The target is a DUF192 domain-containing protein from a Chloroflexota bacterium.

Target sequence: MLGSCSDGDSTATGSSPGAGTGTPGATLSTSVVTFRSGAGQPVALNVEVADTAEKRARGLMLRTSLAEDDGMLFVFEGESKAGFYMKDTLIPLSIAFIDANGTIVDIQDMQPQTTDVHYSEKPYRYAVEANQGWYGKKGIVVGDKVEVPIDSQ

Starting binder sequence: EDPIPGFRYFPVFDSDSPVDVAEDAILAAKAGFISAERLRELRRRVRARLAELRRRGDPRYPRSVRLLRRKGLGERMEEVLAAQ

In silico complex, binder last:
């Protein structure tokens, strides 16, 4: 099968590779994205960082669950117009598209296992996926600012 | 048929980052989505973009060079082309 996953399986907490132990199903390494509404109250999302084409291509495919405050940060080095779609993605997600200034320019709900391509309203530098409804529940809207954990090196 | 199997996003090779373009092109070529000829064309475009950034003194140039080296993208691109 072309496109089989490389050995990029998520690392289980405190256990050998290849087995999910200690933190079932949801915990990803490494970073936190902080959302700031106009009221200035910060909201945190715990994210796995997809900063390579391979990680971005895999995304959250085949995950059967995602903890309430967990998600994935997609990092592009420049402005992107690439669309996202939900083939082989089993859980309902929402995606926030974020420009180079850290401003949310678009938020969309995405239905699992569909091939509709979701394009941002404007060019973006980052995308953040969370459980569907998470942005609404936290009061996060287009125009809000985001602190993105970036590797400057 | 479907979009690229195993991809969560639809690469269009239009990023203004030579790093993004190189990385997406390598993955697409390895997956059989683009031809070797297309990969060579994208390599030329990556090199032209780098030359432009250098000529302008754009701070993205040293960052792009560091990232291309750290990710081994030059070597990986040549490896894919040589496998033709």
């Amino acid at each position: 099968m072309l496109g089989s996953c490389s050995d990029g399986d998520s690392t289980a907490t405190g256990s050998s590779p290849g087995a999910g132990t200690g933190t079932p199903g949801a915990t990803l390494s490494t970073s936190v994205v902080t959302f700031r509404s106009g009221a200035g109250q910060p909201v945190a999302l715990n994210v796995e960082v997809a900063d390579t084409a391979e990680k971005r291509a895999r995304g959250l495919m085949l995950r059967t669950s995602l903890a309430e405050d967990d998600g994935m940060l997609f990092v592009f080095e420049g402005e992107s117009k690439a669309g996202f779609y939900m083939k082989d993605t089993l859980i309902p997600l929402s995606i926030a598209f974020i420009d180079a200034n850290g401003t949310i320019v678009d938020i969309q709900d995405m239905q699992p296992q569909t091939t509709d391509v979701h394009y941002s309203e404007k060019p973006y530098r980052y995308a953040v996926e969370a459980n569907q409804g998470w942005y609404g529940k936290k009061g996060i809207v287009v125009g809000d600012k985001v602190e993105v954990p970036i590797d400057s090196q | 048929e479907d979009p690229i199997p195993g991809f969560r996003y639809f690469p269009v090779f239009d990023s203004d980052s030579p790093v993004d373009v190189a990385e997406d092109a390598i993955l697409a070529a390895k997956a059989g989505f683009i031809s070797a000829e297309r990969l060579r064309e994208l390599r030329r475009r990556v090199r032209a973009r780098l030359a432009e950034l250098r000529r302008r003194g754009d701070p993205r140039y040293p960052r792009s060079v560091r990232l291309l080296r750290r990710k081994g993208l030059g070597e990986r691109m040549e490896e894919v082309l040589a496998a033709q």

All structures and outcomes described here are computational predictions, and none has been tested experimentally.

## Round 1: Leu67→Ile

Swapping the binder's Leu67→Ile leaves predicted affinity about the same. From the third helix, leucine rests against the target's Glu77, whereas isoleucine only grazes it, which suggests that this contact contributes little. The starting design remains the baseline, the best design so far.

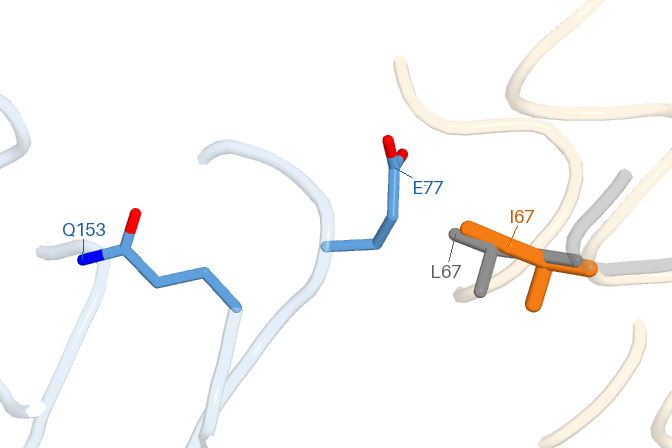
Leu67→Ile near the target's Glu77 and Gln153, with the old side chain in gray, the new one in orange and target residues in blue. Throughout, dashed lines are the polar contacts of just the one model drawn; the description keeps to bonds found in a majority of the models.

## Round 2: Ser17→Lys

With Ser17→Lys, predicted binding is far weaker. The small loop serine sits against the target's Glu77. Lysine might seem a natural partner for that acid, but the variant cannot be placed reliably on the target, perhaps because a long side chain does not fit here. Serine stays.

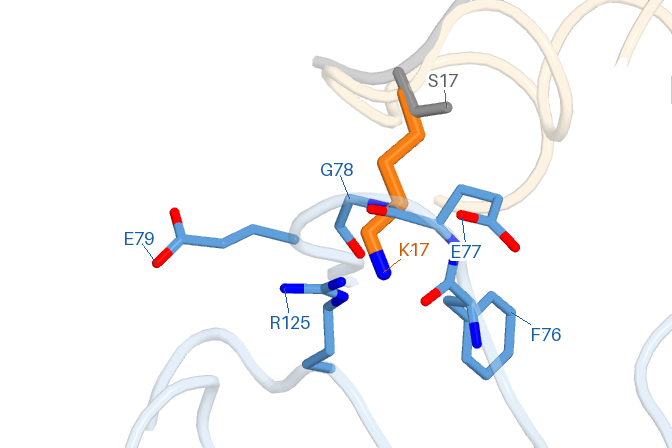
Ser17→Lys, laid onto the earlier pose, near the target's Phe76, Glu77 and Glu79.

## Round 3: Arg63→Ser

Arg63→Ser scores level with the baseline and is not kept. The third helix loses its salt bridge to the target's Glu77, while the binder's Asp16 gains a backbone-to-backbone hydrogen bond with the target's Glu79. The bridge appears either dispensable or readily compensated.

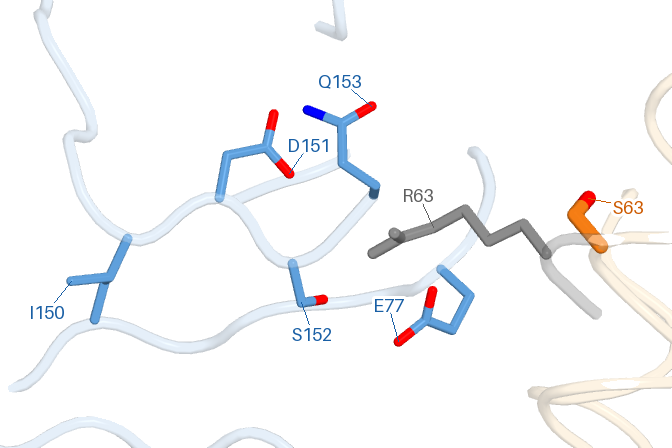
Arg63→Ser near the target's Glu77, Asp151 and Gln153.

## Round 4: Phe10→Trp

Phe10→Trp makes no real difference to predicted affinity. This residue of the binder's N-terminal loop keeps its main-chain hydrogen bond to the target's Gly83, and the larger ring adds packing against the target's Tyr85 and Val117. The extra contact brings no evident benefit, and the baseline stands.

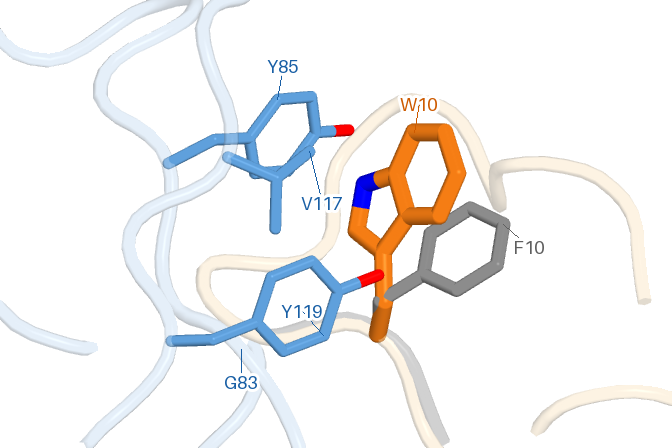
Phe10→Trp with the target's Gly83, Tyr85 and Val117.

## Round 5: Phe10→Ile

Predicted affinity rises with Phe10→Ile, which enters the baseline. Isoleucine retains the bond to the target's Gly83 and lies against its Val117. Elsewhere, the binder's Ser17 gains a hydrogen bond to the target's Glu77, and Asp16 loses one to the target's Glu79. Since tryptophan also reached Val117, the advantage may lie in a less bulky side chain.

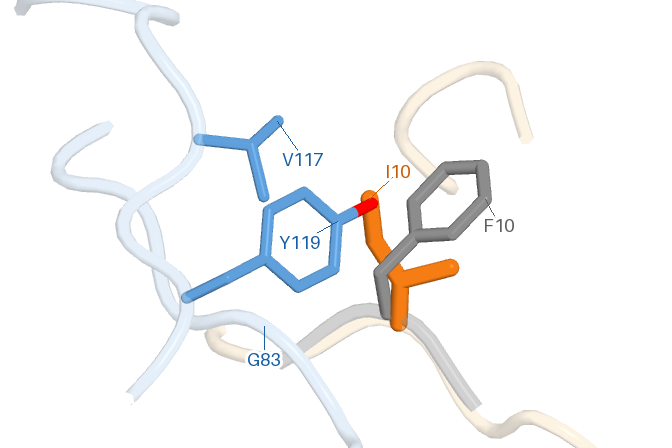
Phe10→Ile with the target's Gly83, Val117 and Tyr119.

## Round 6: Glu1→Arg + Phe7→Lys + Ser15→Glu + Asp24→Glu

Glu1→Arg + Phe7→Lys + Ser15→Glu + Asp24→Glu is disfavored by the calculation and dropped. Arg1 makes no lasting contact, and Lys7 still meets the target's Ala57 but lacks the backbone hydrogen bond to its Tyr85. Glu15 trades a bond to the target's Glu79 for bonds to Ser80 and Lys81, while Glu24 preserves the salt bridge to the target's Arg56. No single swap can be blamed.

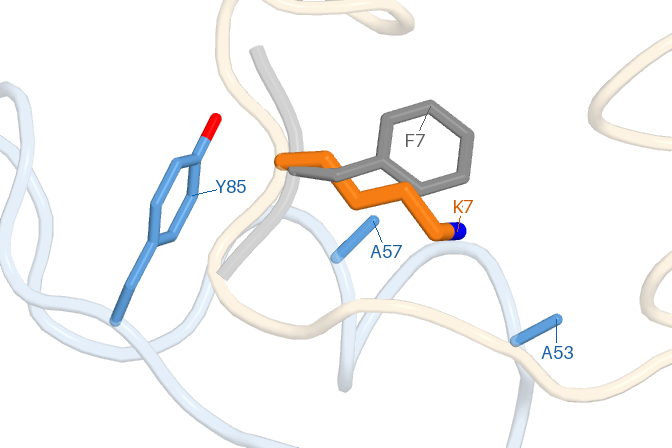
Phe7→Lys with the target's Ala53, Ala57 and Tyr85.

## Round 7: Ser17→Arg

Ser17→Arg scores far below the baseline and is discarded. Serine both touches and hydrogen-bonds to the target's Glu77, whereas arginine, like lysine, leaves no trustworthy bound arrangement. Long, positive side chains seem unsuitable here despite the neighboring acid.

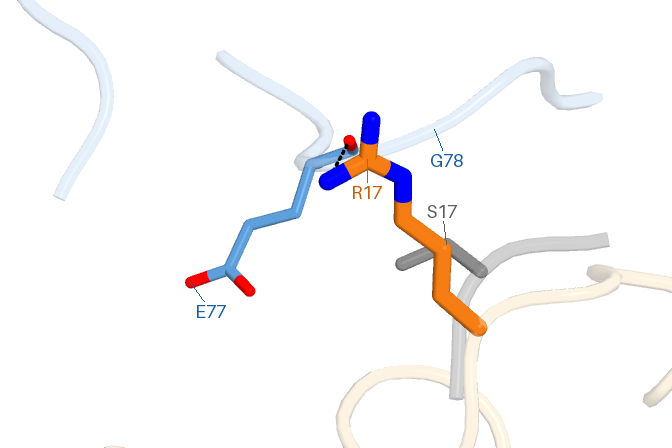
Ser17→Arg near the target's Glu77 and Gly78.

## Round 8: Pro3→Ile

Predicted binding is much stronger with Pro3→Ile, and the swap is carried forward. Proline contacts the target's Tyr85, while isoleucine reaches Thr115 as well. Further along the binder's loop, Ile10 now meets Tyr85, and Tyr9 exchanges contact with the target's Ala57 for Phe76. A branched hydrophobic side chain, free of proline's backbone constraint, may help the whole loop settle.

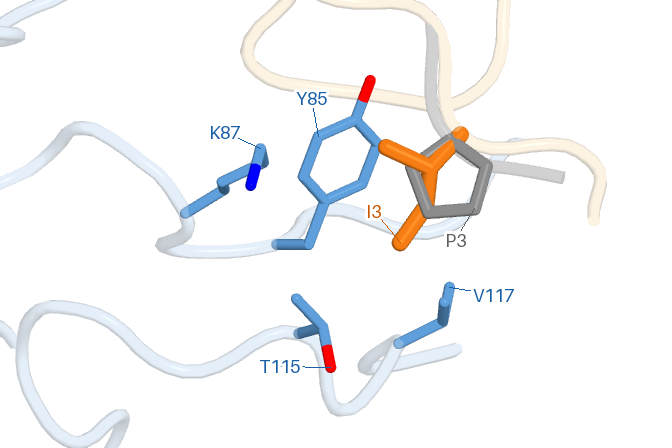
Pro3→Ile with the target's Tyr85, Thr115 and Val117.

## Round 9: Phe7→Tyr

Phe7→Tyr lowers predicted affinity, so phenylalanine stays. Both loop residues lean on Ala57 in a target helix and hydrogen-bond through their backbone to the target's Tyr85. The contacts do not explain the cost of the added hydroxyl.

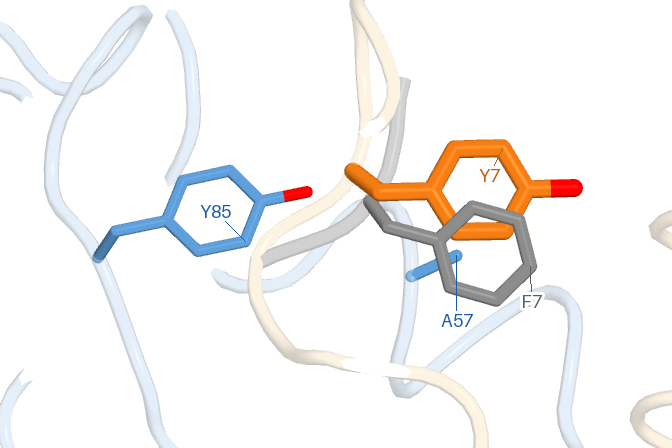
Phe7→Tyr with the target's Ala57 and Tyr85.

## Round 10: Phe7→Ala

Phe7→Ala is strongly disfavored by the calculation and is set aside. Contacts with the target's Ala57 and Tyr85 again persist, although others rearrange, and the binder's Glu23 stops packing against the target's Ala53. Taken with the tyrosine result, this suggests that a large, wholly nonpolar ring supports the loop in a way the contacts alone do not reveal.

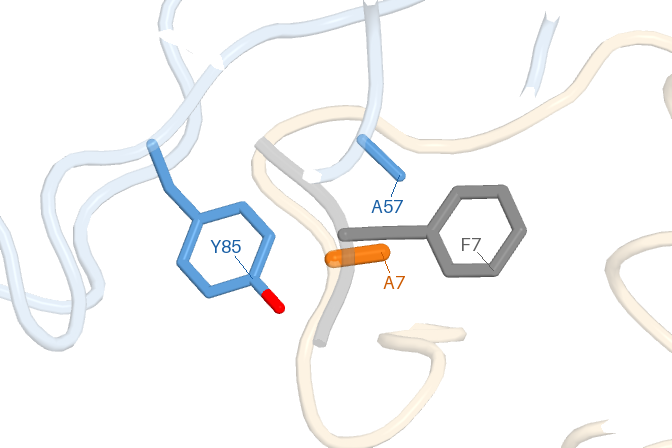
Phe7→Ala with the target's Ala57 and Tyr85.

## Round 11: Tyr9→Trp

Predicted affinity falls sharply with Tyr9→Trp, leaving the baseline unchanged. Tyrosine hydrogen-bonds to the target's Arg56 and nestles against Arg56, Phe76 and Phe84. Tryptophan loses the bond and the aromatic neighbors, lying instead along the target helix at Ala53, Arg56 and Ala57 as the binder shifts. The bulkier ring probably cannot occupy tyrosine's site.

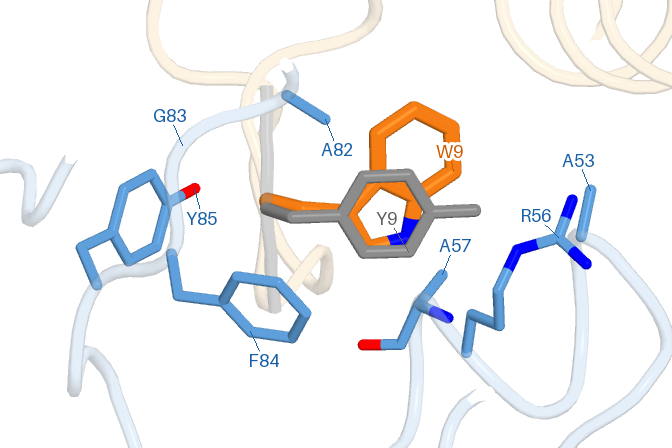
Tyr9→Trp with the target's Ala53, Arg56, Ala57 and Phe84.

## Round 12: Arg8→Gln

Arg8→Gln gives weaker predicted binding and is not adopted. Arginine extends from the binder's loop past the target's Ala57 and Met61, hydrogen-bonds to Thr89 and forms a salt bridge with Glu129. Glutamine keeps the main-chain pairing with Ala57 and Tyr85 and bonds to Leu60 and Glu129, but gives up the packing, the Thr89 bond and the charge pair. Both reach and positive charge plausibly matter.

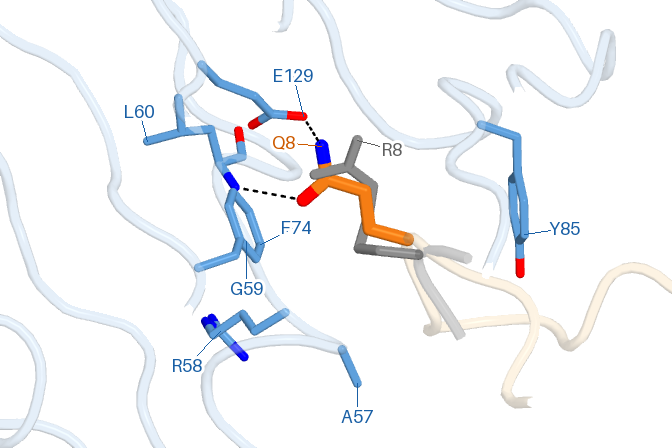
Arg8→Gln with the target's Ala57, Leu60, Tyr85 and Glu129.

## Round 13: Leu27→Asp

With Leu27→Asp, predicted affinity is far lower, and leucine is retained. From the first helix, leucine covers the target's Ala53 and Glu54. Aspartate replaces that packing with a hydrogen bond to the Glu54 backbone, and the binder's Arg76 loses its salt bridge to Glu54. Lost hydrophobic contact and repulsion between the acids are both likely costs.

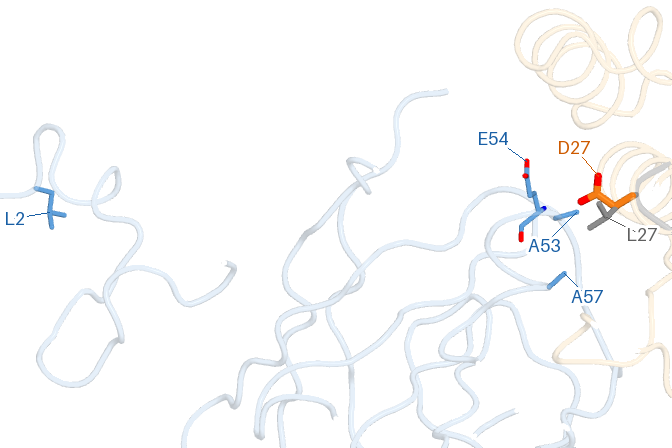
Leu27→Asp with the target's Ala53, Glu54 and Ala57.

## Round 14: Gly6→Asn + Phe7→Met + Arg8→His + Leu67→Ala

Gly6→Asn + Phe7→Met + Arg8→His + Leu67→Ala scores below the baseline and is dropped. Asn6 gains a hydrogen bond to the target's Asp88, and His8 packs broadly, including against the target's Phe74, but has a hydrogen bond in place of the Glu129 salt bridge. Ala67 hardly reaches the target's Glu77. The binder's Ile3, Ile4 and Met7 all lose interactions with the target's Tyr85, which may outweigh the gains, though the swaps' effects cannot be separated.

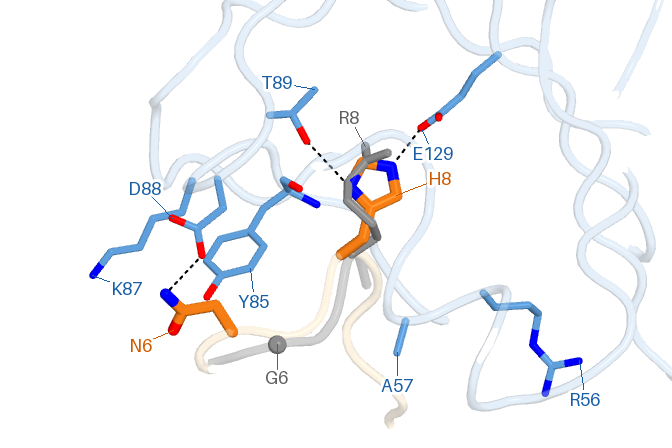
Arg8→His and Gly6→Asn with the target's Tyr85, Asp88, Thr89 and Glu129.

## Round 15: Ile10→Gln

Predicted binding holds steady with Ile10→Gln, and isoleucine stays. Glutamine preserves the main-chain bond to the target's Gly83, replacing packing on Tyr85 and Val117 with side-chain hydrogen bonds to Gly83 and Tyr119. This position evidently accepts polar as well as hydrophobic contacts.

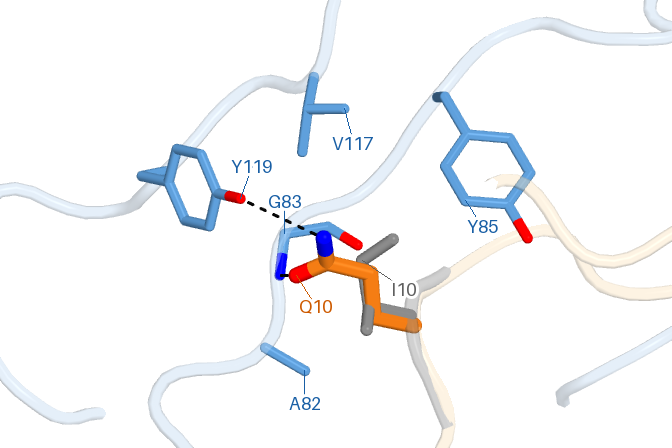
Ile10→Gln with the target's Gly83, Tyr85, Val117 and Tyr119.

## Round 16: Ile4→Phe + Ala31→Glu + Leu67→Val + Lys71→Arg

Ile4→Phe + Ala31→Glu + Leu67→Val + Lys71→Arg is favored by the calculation and becomes the baseline. Phe4 and Arg71 keep their predecessors' hydrogen bonds to the target's Tyr85 and Asp51, respectively, while Glu31 and Val67 make no persistent contact. The binder's Glu1 and Tyr9 gain bonds to the target's Tyr119 and Tyr85, and Ser17 and Arg63 lose their polar links to its Glu77. A better-seated N-terminal loop may be responsible, but no individual swap can be credited.

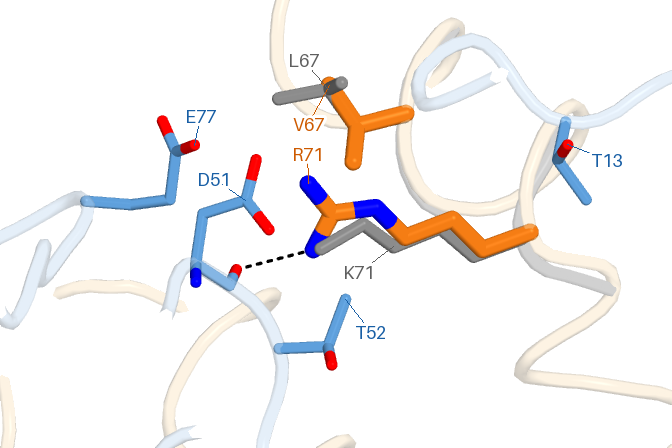
Lys71→Arg and Leu67→Val near the target's Asp51, Thr52 and Glu77, with the old binder laid onto the new pose.

## Round 17: Lys30→Arg + Val46→Ala + Tyr61→Leu + Glu78→Gly

Predicted affinity falls steeply with Lys30→Arg + Val46→Ala + Tyr61→Leu + Glu78→Gly, and none is kept. Arg30 gains a salt bridge to the target's Glu54, but Ala46 loses valine's contact with the target's Leu2. The binder moves, costing Glu23 its packing on the target's Thr52 and Ala53, and Arg71 its bond to Asp51. Positions 61 and 78 make no regular target contact before or after, so destabilized binder helices may contribute, although the cause is not isolated.

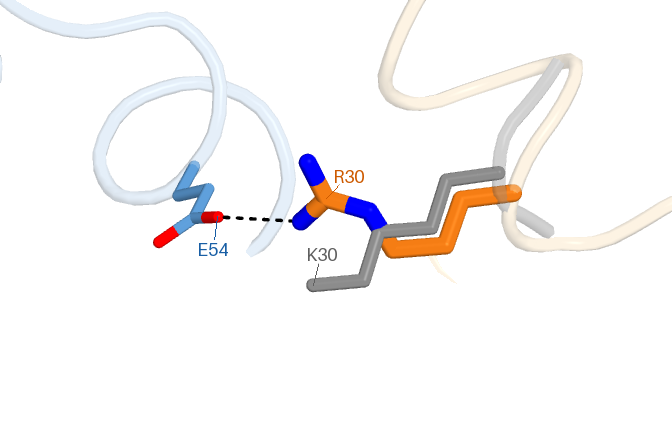
Lys30→Arg with the target's Glu54.

## Round 18: Glu75→Ser

Glu75→Ser leaves predicted affinity essentially unchanged and is not retained. Neither side chain at this position in the fourth helix stays in touch with the target, consistent with the neutral result.

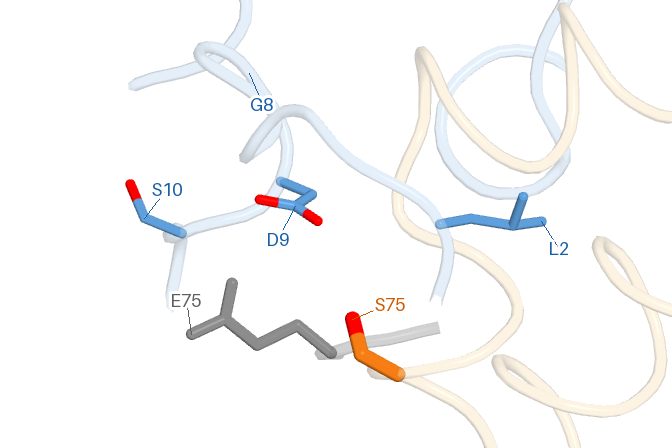
Glu75→Ser near the target's Leu2, Asp9 and Ser10.

## The resulting design

The best design overall is that of round 16, which carries Pro3→Ile + Ile4→Phe + Phe10→Ile + Ala31→Glu + Leu67→Val + Lys71→Arg. Its interface is modelled with confidence, and its predicted affinity is far higher than that of the starting design.

Final binder sequence: EDIFPGFRYIPVFDSDSPVDVAEDAILAAKEGFISAERLRELRRRVRARLAELRRRGDPRYPRSVRVLRRRGLGERMEEVLAAQ

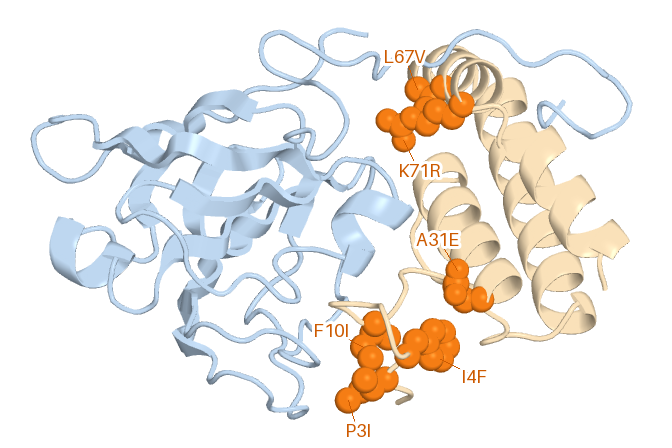
The final complex, with the target in pale blue, the binder in pale orange and side chains that differ from the start as orange spheres.

## What the target asks of a binder

The predictions favor an N-terminal loop whose backbone pairs with the target's Ala57, Gly83 and Tyr85. Along this loop, they prefer isoleucine to proline at position 3, beside the target's Tyr85, Thr115 and Val117. They also prefer phenylalanine at 7, arginine at 8 to reach the target's Glu129, and tyrosine at 9 among its Arg56, Phe76 and Phe84. Position 10 does comparably well with isoleucine or glutamine.

Beyond that stretch, the calculation favors a small serine at 17 against the target's Glu77 and a hydrophobic leucine at 27 over its Ala53 and Glu54. The binder's Asp20, Glu23, Asp24 and Arg76 also line the interface, but were never swapped alone. Positions 63, 67 and 75 tolerate the single swaps tried.

The predictions argue against long basic residues at 17, aspartate at 27, tryptophan at 9, glutamine at 8, and alanine or tyrosine at 7. Added contacts or complementary charges alone do not ensure stronger predicted binding, and preserving the fit of the loop and first helix appears to matter more.